Mutating a minibinder against a YokE-like PH domain

The surface this binder covers is a patchwork of helices, strands and loops, with methionines and aromatic rings across it and several lysines around it. It belongs to a YokE-like PH domain-containing protein from Flavobacteriaceae, and our sequence may be just one domain of that protein.

Here is the target: MTIQEFLDKQTRECRILFQTLNKLILDYDKLVTVEVGSIMSVKEAFVYKQDDVFKYGLTATKNYFSYHSMVMYAFPEVLDTFKRQSKGIVFQKGCFNFNTLESINISSFRLFLEASSQRDFSPVIKHYKQKKK

And here is the starting minibinder, 69 residues long: MNLDGLAFLQSAEEKEDLGEKFAEFEDAPPEEKEKKLREIAEEAEKVYKNSKLAMSVDEYFEILKDYFL

Computed backbone of the complex, before any changes:
């Protein structure tokens, strides 16, 4: 399934959310590609990969939207400001859940994406590729 | 940083093999969440048995609790 095919299936609100957050993610991380694929329980999601290794995810379920980041799990300090300034977001160590795009404070989310992009993910990728062999 | 734990989580994010168990976890009430994570850990032990990601059930369970709880 292509990105456009996925977006065409979504409600207007969901489409805008995915497009907005996708643009922000790609603006800050030039090393990833995005595709539609499965993430855990979700069959059709935005999957972000660096060197063919999972890095971020953006999902929608019937209950909420979720952002997944291996970077925030590995380097939890990247979340500090965004977590403190967020309202209506449920944080776990490797993902956070929200109901609408308006829940995302764009200014602090940009800082979070900037901090995330400055972390060196290469050792994580190298280790994962070794484990897959 | 626990690189083996990260590798397991990256594989679990990509693989559909655990998807049904993750769906059960997401739908579970808060008091059942930890039990559902243990069920995921038990399934992961079967899924990754003969791979370089093989771990004990307890090791998977601790990684999942750290990630989600």

The binder's first helix lies along target residues M70, Y73, A74, V124 and Y128 and reaches F54. Its second helix meets the target loop bearing M40 and S41, and its fourth meets the loop from Q92 to G94. Every structure and outcome here is computed rather than measured, from an assessment of the predicted interface. Each design makes one mutation in the current lead, which at first is the starting binder.

Design 1. E26D performs about as well as the current lead in silico. In the binder's second helix, glutamate forms a hydrogen bond with target S41, whereas the shorter aspartate bonds to target Y64. One hydroxyl partner replaces another, which may explain the even result. We keep E26.

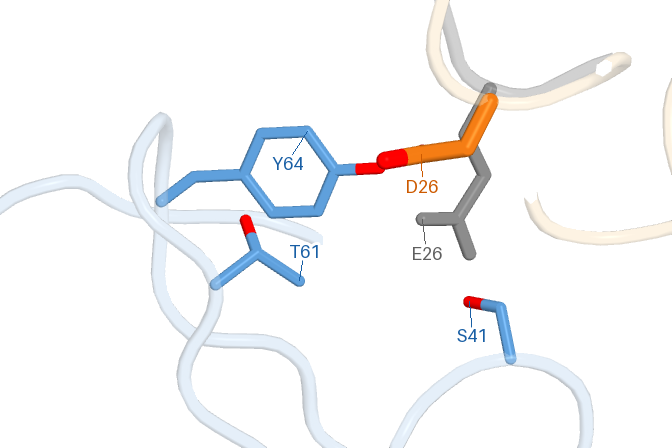
E26D beside target S41, T61 and Y64, with the old side chain in gray, the new one in orange and target residues in blue. The close-ups each come from a single predicted structure, whose polar contacts are dashed; the description keeps to bonds found in a majority of the models.

Design 2. With D4E, the binder underperforms by a wide margin in silico. The aspartate, early in the first helix, makes a hydrogen bond to target H127 and a salt bridge to target K131. With glutamate, the binder cannot be placed reliably, so we have no new contacts to read. The charge is the same, which suggests that the length of the side chain matters. D4 stays.

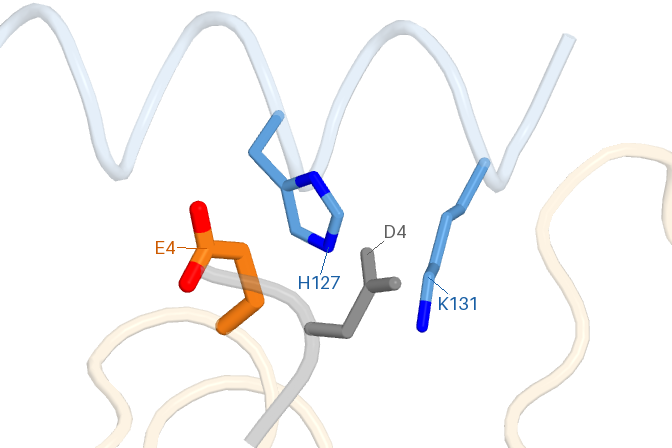
D4E with target H127 and K131.

Design 3. M1Y leaves the computed performance essentially unchanged. At the binder's N-terminus, methionine rests against target A74 and F75. Tyrosine keeps both and also reaches target V124. This patch seems to accept either a flexible chain or a ring, but the added contact brings no clear benefit, and M1 remains.

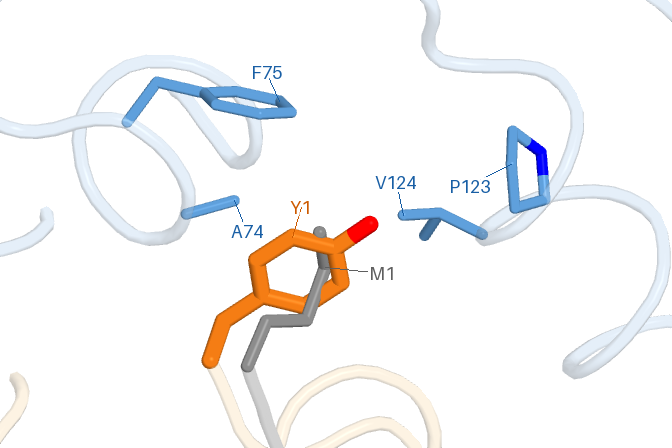
M1Y among target A74, F75, P123 and V124.

Design 4. F68E heavily underperforms the current lead in silico. This phenylalanine in the fourth helix leans on target M40, while its backbone forms a hydrogen bond with target Q92. The glutamate variant has no dependable predicted arrangement on the target. A carboxylate prefers water or a polar partner, so it is probably a poor substitute for a ring against methionine. We retain F68.

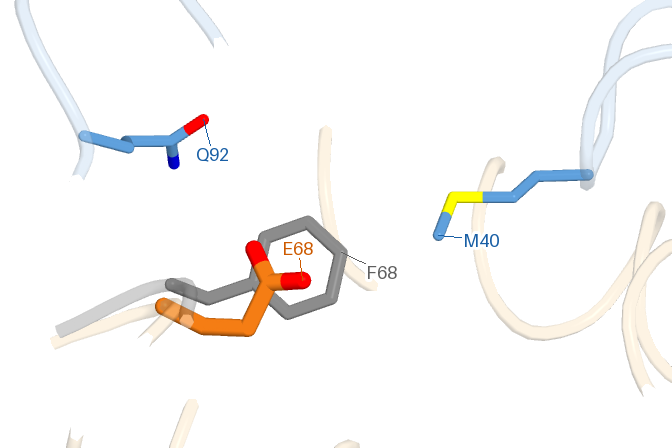
F68E, overlaid on the earlier design's pose, with target M40 and Q92.

Design 5. D66E comes out level with the current lead in silico. Both acids, in the fourth helix, make a hydrogen bond to target Y73 and a salt bridge to target K93, and glutamate also lies against Y73. Elsewhere, binder E14 leaves target F54 and pairs with target K132. The flexible K93 can presumably accommodate either length of acid. D66 stays in place.

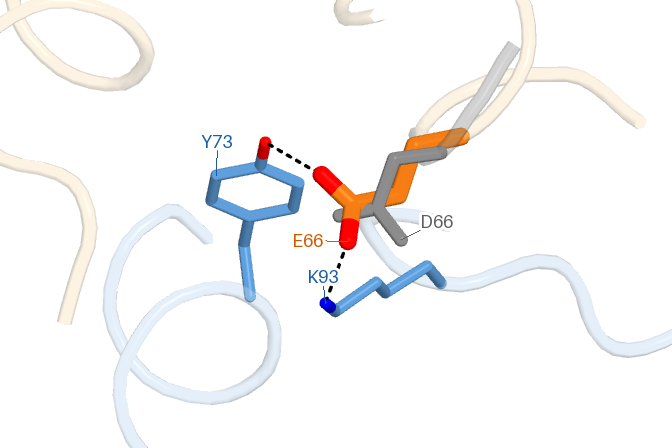
D66E alongside target Y73 and K93.

Design 6. For L9F, the result is severe underperformance in silico. Leucine in the first helix sits against target Y73, and with phenylalanine the prediction no longer settles on a trustworthy complex. Both residues are hydrophobic, so the likelier problem is the size and rigidity of the ring. We keep the leucine.

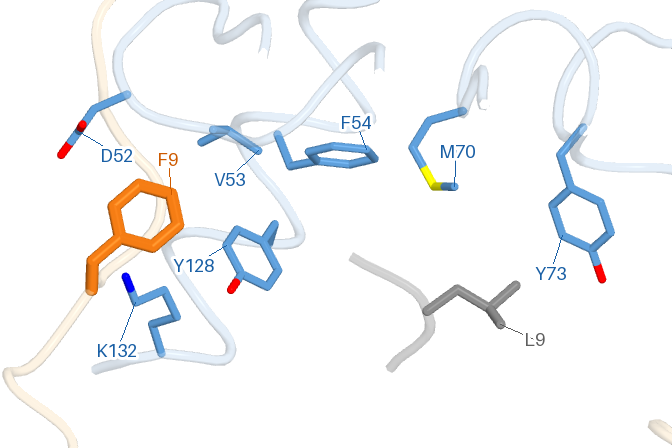
L9F, superimposed on the earlier design's pose, with nearby target residues including F54, M70, Y73 and Y128.

Design 7. D17E outperforms the current lead by a large margin in silico. Neither acid at this position in the second helix makes a lasting contact with the target, and the differences appear elsewhere. Binder E13 now lies against target H68, and binder E14 gains a salt bridge to target K49. Meanwhile, E14 loses its hydrogen bonds to target Y128 and the F54 backbone, and the backbone of binder K52 loses its bond to target K131. Glutamate favors helices more than aspartate does and may help position the neighboring residues, but the contacts alone do not explain the gain. This design becomes the current lead.

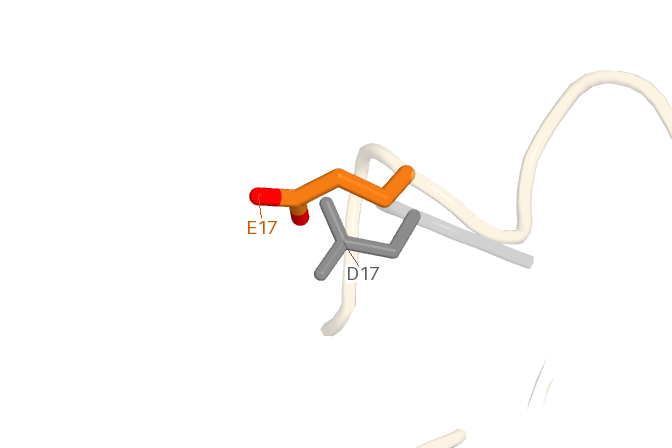
D17E, with no target residue close enough to be drawn.

Design 8. Adding E13M gives a binder that outperforms the current lead in silico. Near the end of the first helix, glutamate touches target M40, F54, H68 and M70 and forms a hydrogen bond with H68. Methionine keeps the contacts with M40 and F54, along with the backbone-to-backbone bond to M40, but gives up H68 and M70. Binder Y67 now bonds to H68 instead, while binder S11 loses contact with target Y128. A plausible reading is that a nonpolar chain suits these hydrophobic neighbors better than a charge does, and that H68 is still satisfied. We carry E13M forward together with D17E.

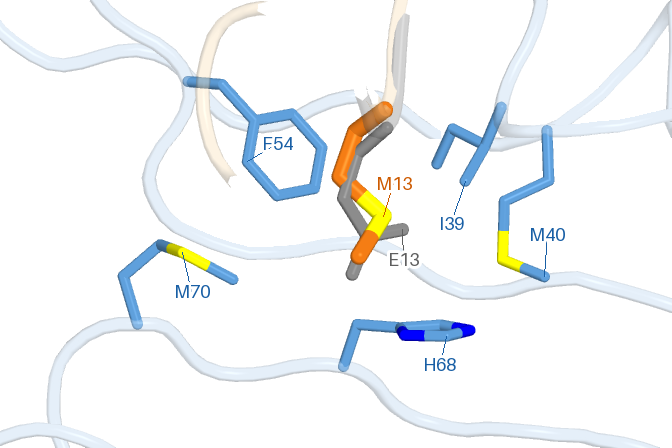
E13M amid target I39, M40, F54, H68 and M70.

Design 9. F22L underperforms sharply in silico. Leucine touches target M40 from the second helix, just as phenylalanine does, though binder E14 loses contact with target F54. The contacts say little about so large a drop. The broad ring may cover the methionine better, or support the binder's own fold. F22 is kept.

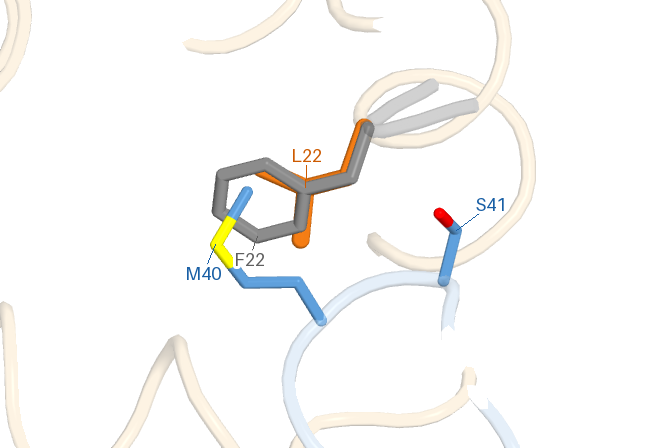
F22L next to target M40 and S41.

Design 10. K52R makes no real difference in silico. This lysine, in a binder loop, lies along target K131 and K133, and its backbone bonds to K131. Arginine keeps both neighbors but exchanges that hydrogen bond for one to the backbone of target Q130. Either long, basic side chain seems adequate, and we stay with K52.

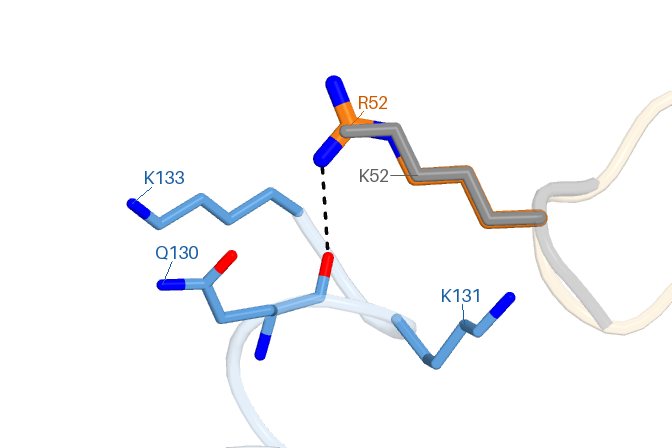
K52R with target Q130, K131 and K133.

Design 11. In silico, F22I falls far below the current lead. Isoleucine preserves the contact with target M40, but binder E26 loses its own contact with that methionine, and binder E14 parts from target F54. Binder S11 regains target Y128. With leucine and isoleucine both underperforming, the position appears to need the size or flat face of a ring. The phenylalanine stays.

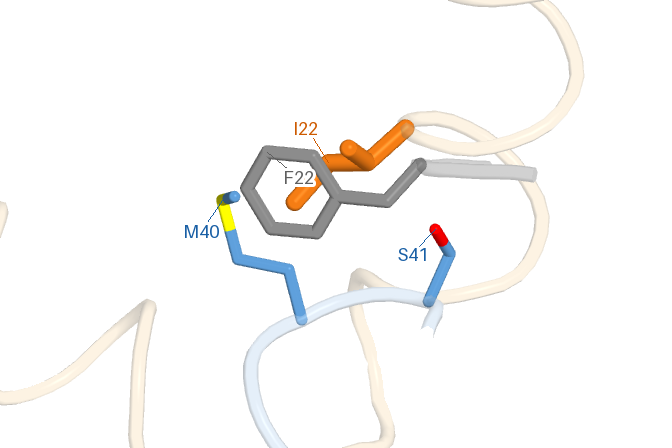
F22I near target M40 and S41.

Design 12. L6R underperforms badly in silico. From the first helix, leucine nestles among target M70, Y73, A74 and V124, and arginine holds only Y73 and A74. Binder M1, L3 and Y67 also lose contact with target F75, V124 and M70, respectively, although binder A7 picks up target K131. Putting a long, charged side chain into this hydrophobic patch probably loosens the packing around it. We keep L6.

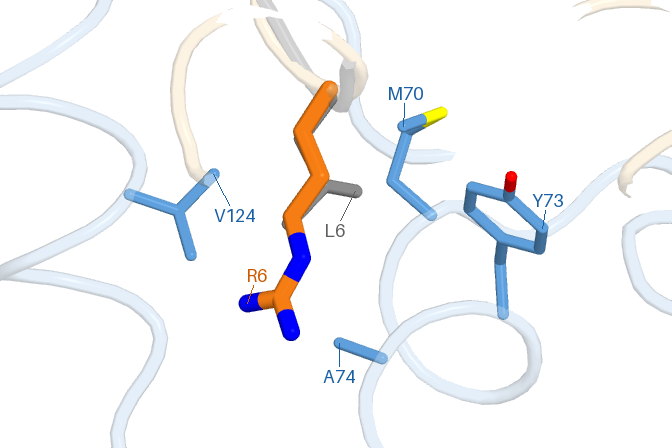
L6R surrounded by target M70, Y73, A74 and V124.

Design 13. Y67T produces a design that greatly underperforms in silico. The tyrosine in the fourth helix touches target M70, Y73, G94 and C95, and makes hydrogen bonds to target H68 and the backbone of K93 and G94. Threonine only touches and bonds to Y73, while binder D66 loses its bond to that residue. Binder L6 and E26 also lose contacts, and S11 gains one. Threonine has a hydroxyl too, but it is probably too short to bridge these parts of the target. Y67 remains.

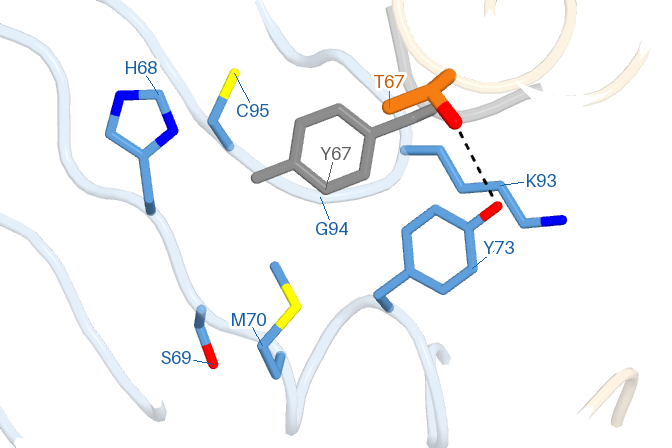
Y67T with target residues including H68, M70, Y73, K93, G94 and C95.

Design 14. L9Y strongly underperforms the current lead in silico. Tyrosine keeps leucine's contact with target Y73 and adds target M70, while binder Q10 and S11 gain target V53 and Y128, respectively. These additions do not account for the decline. Taken with L9F, the result suggests that an aromatic ring fits poorly here, even when it touches more of the target. L9 is retained.

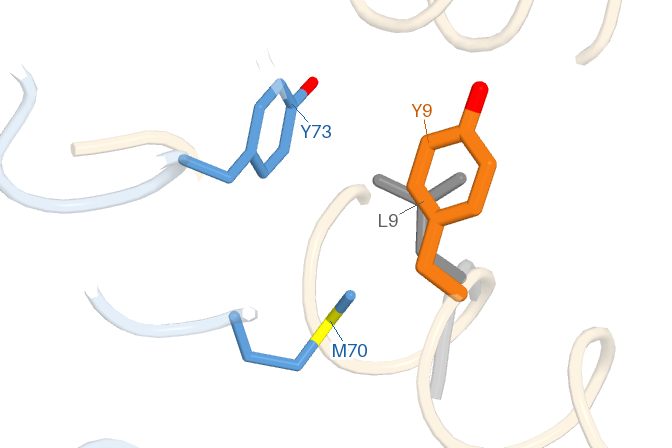
L9Y beside target M70 and Y73.

Design 15. With E14Q, performance in silico holds roughly steady. At the end of the first helix, glutamate lies against target F54 and forms a salt bridge with target K49. Glutamine keeps F54 and loses the salt bridge, while binder Q10 gains contact with F54. The charge pair therefore looks dispensable, which also cautions against crediting it for the gain from D17E. We keep E14.

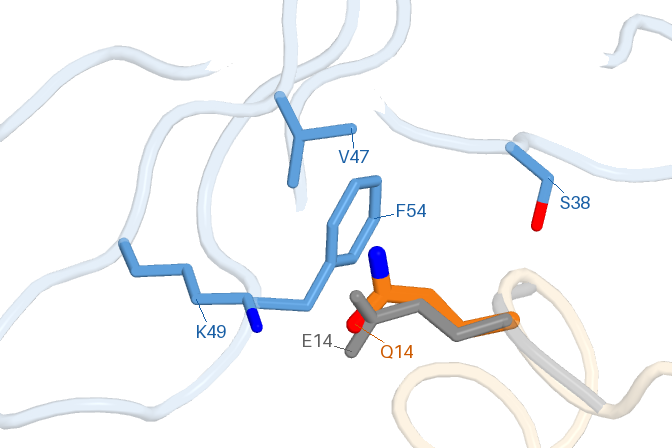
E14Q facing target S38, V47, K49 and F54.

Design 16. E14Y underperforms the current lead in silico. Tyrosine spreads across target S38, V47, K49 and F54 without the salt bridge, and binder A7 gains contact with target K131. Since glutamine also lacks the salt bridge and is tolerated, the bulk of the ring is the more likely cause. The glutamate stays.

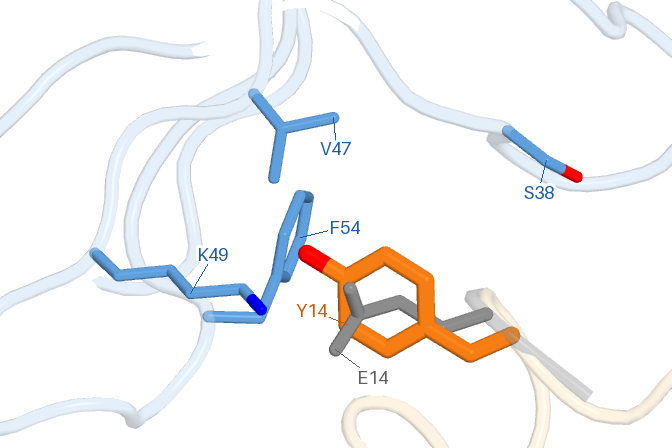
E14Y with target S38, V47, K49 and F54.

Design 17. G19R is on a par with the current lead in silico. Glycine in the second helix only grazes target M40 and S41. Arginine forms a hydrogen bond with target S38 and lies against target S41 and K43, and binder E26 gains a bond to the S41 backbone. Arginine also brings its positive charge close to K43, and that repulsion may cancel the gains. G19 is kept.

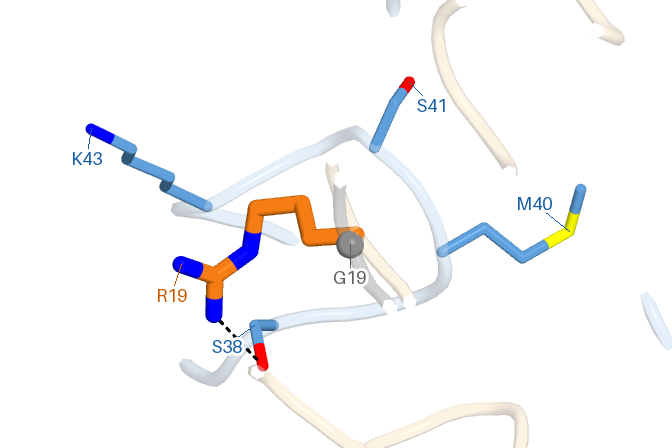
G19R near target S38, M40, S41 and K43.

The best design overall is design 8, which carries D17E and E13M. It far outperforms the starting binder in silico, and its interface is predicted with confidence.

Its sequence is: MNLDGLAFLQSAMEKEELGEKFAEFEDAPPEEKEKKLREIAEEAEKVYKNSKLAMSVDEYFEILKDYFL

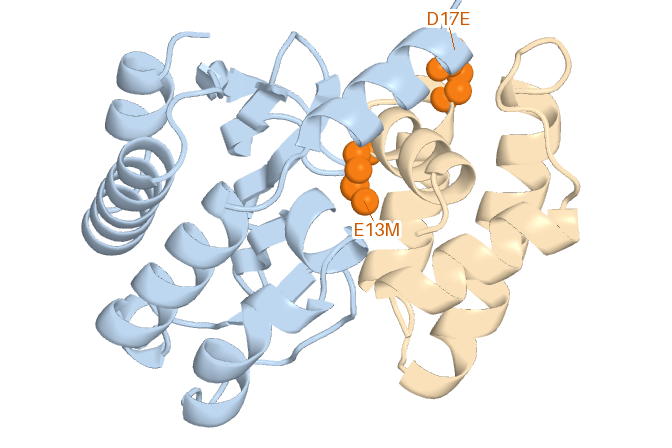
The whole final complex, with the target in pale blue, the binder in pale orange and the side chains that differ from the start as orange spheres.

So what does this target want from a binder? The predictions favor well-fitted hydrophobic side chains over its methionines and rings: leucines at binder positions 6 and 9 along the target's M70 and Y73 surface, methionine at 13 against target M40 and F54, and phenylalanines at 22 and 68 against M40. They favor tyrosine at 67 to link target H68 with the K93 and G94 loop, a short acid at 4 for target H127 and K131, and glutamate at 17, although it has no steady contact with the target. Binder positions 1, 19, 26, 52 and 66 tolerate the alternatives tried, and 14 accepts glutamate or glutamine.

The predictions argue against charged residues at binder positions 6, 13 and 68, aromatic rings at 9 and 14, smaller side chains at 22 and 67, and a longer acid at 4. On this modelled surface, the shape and chemistry of a side chain appear to matter more than how many neighbors it touches.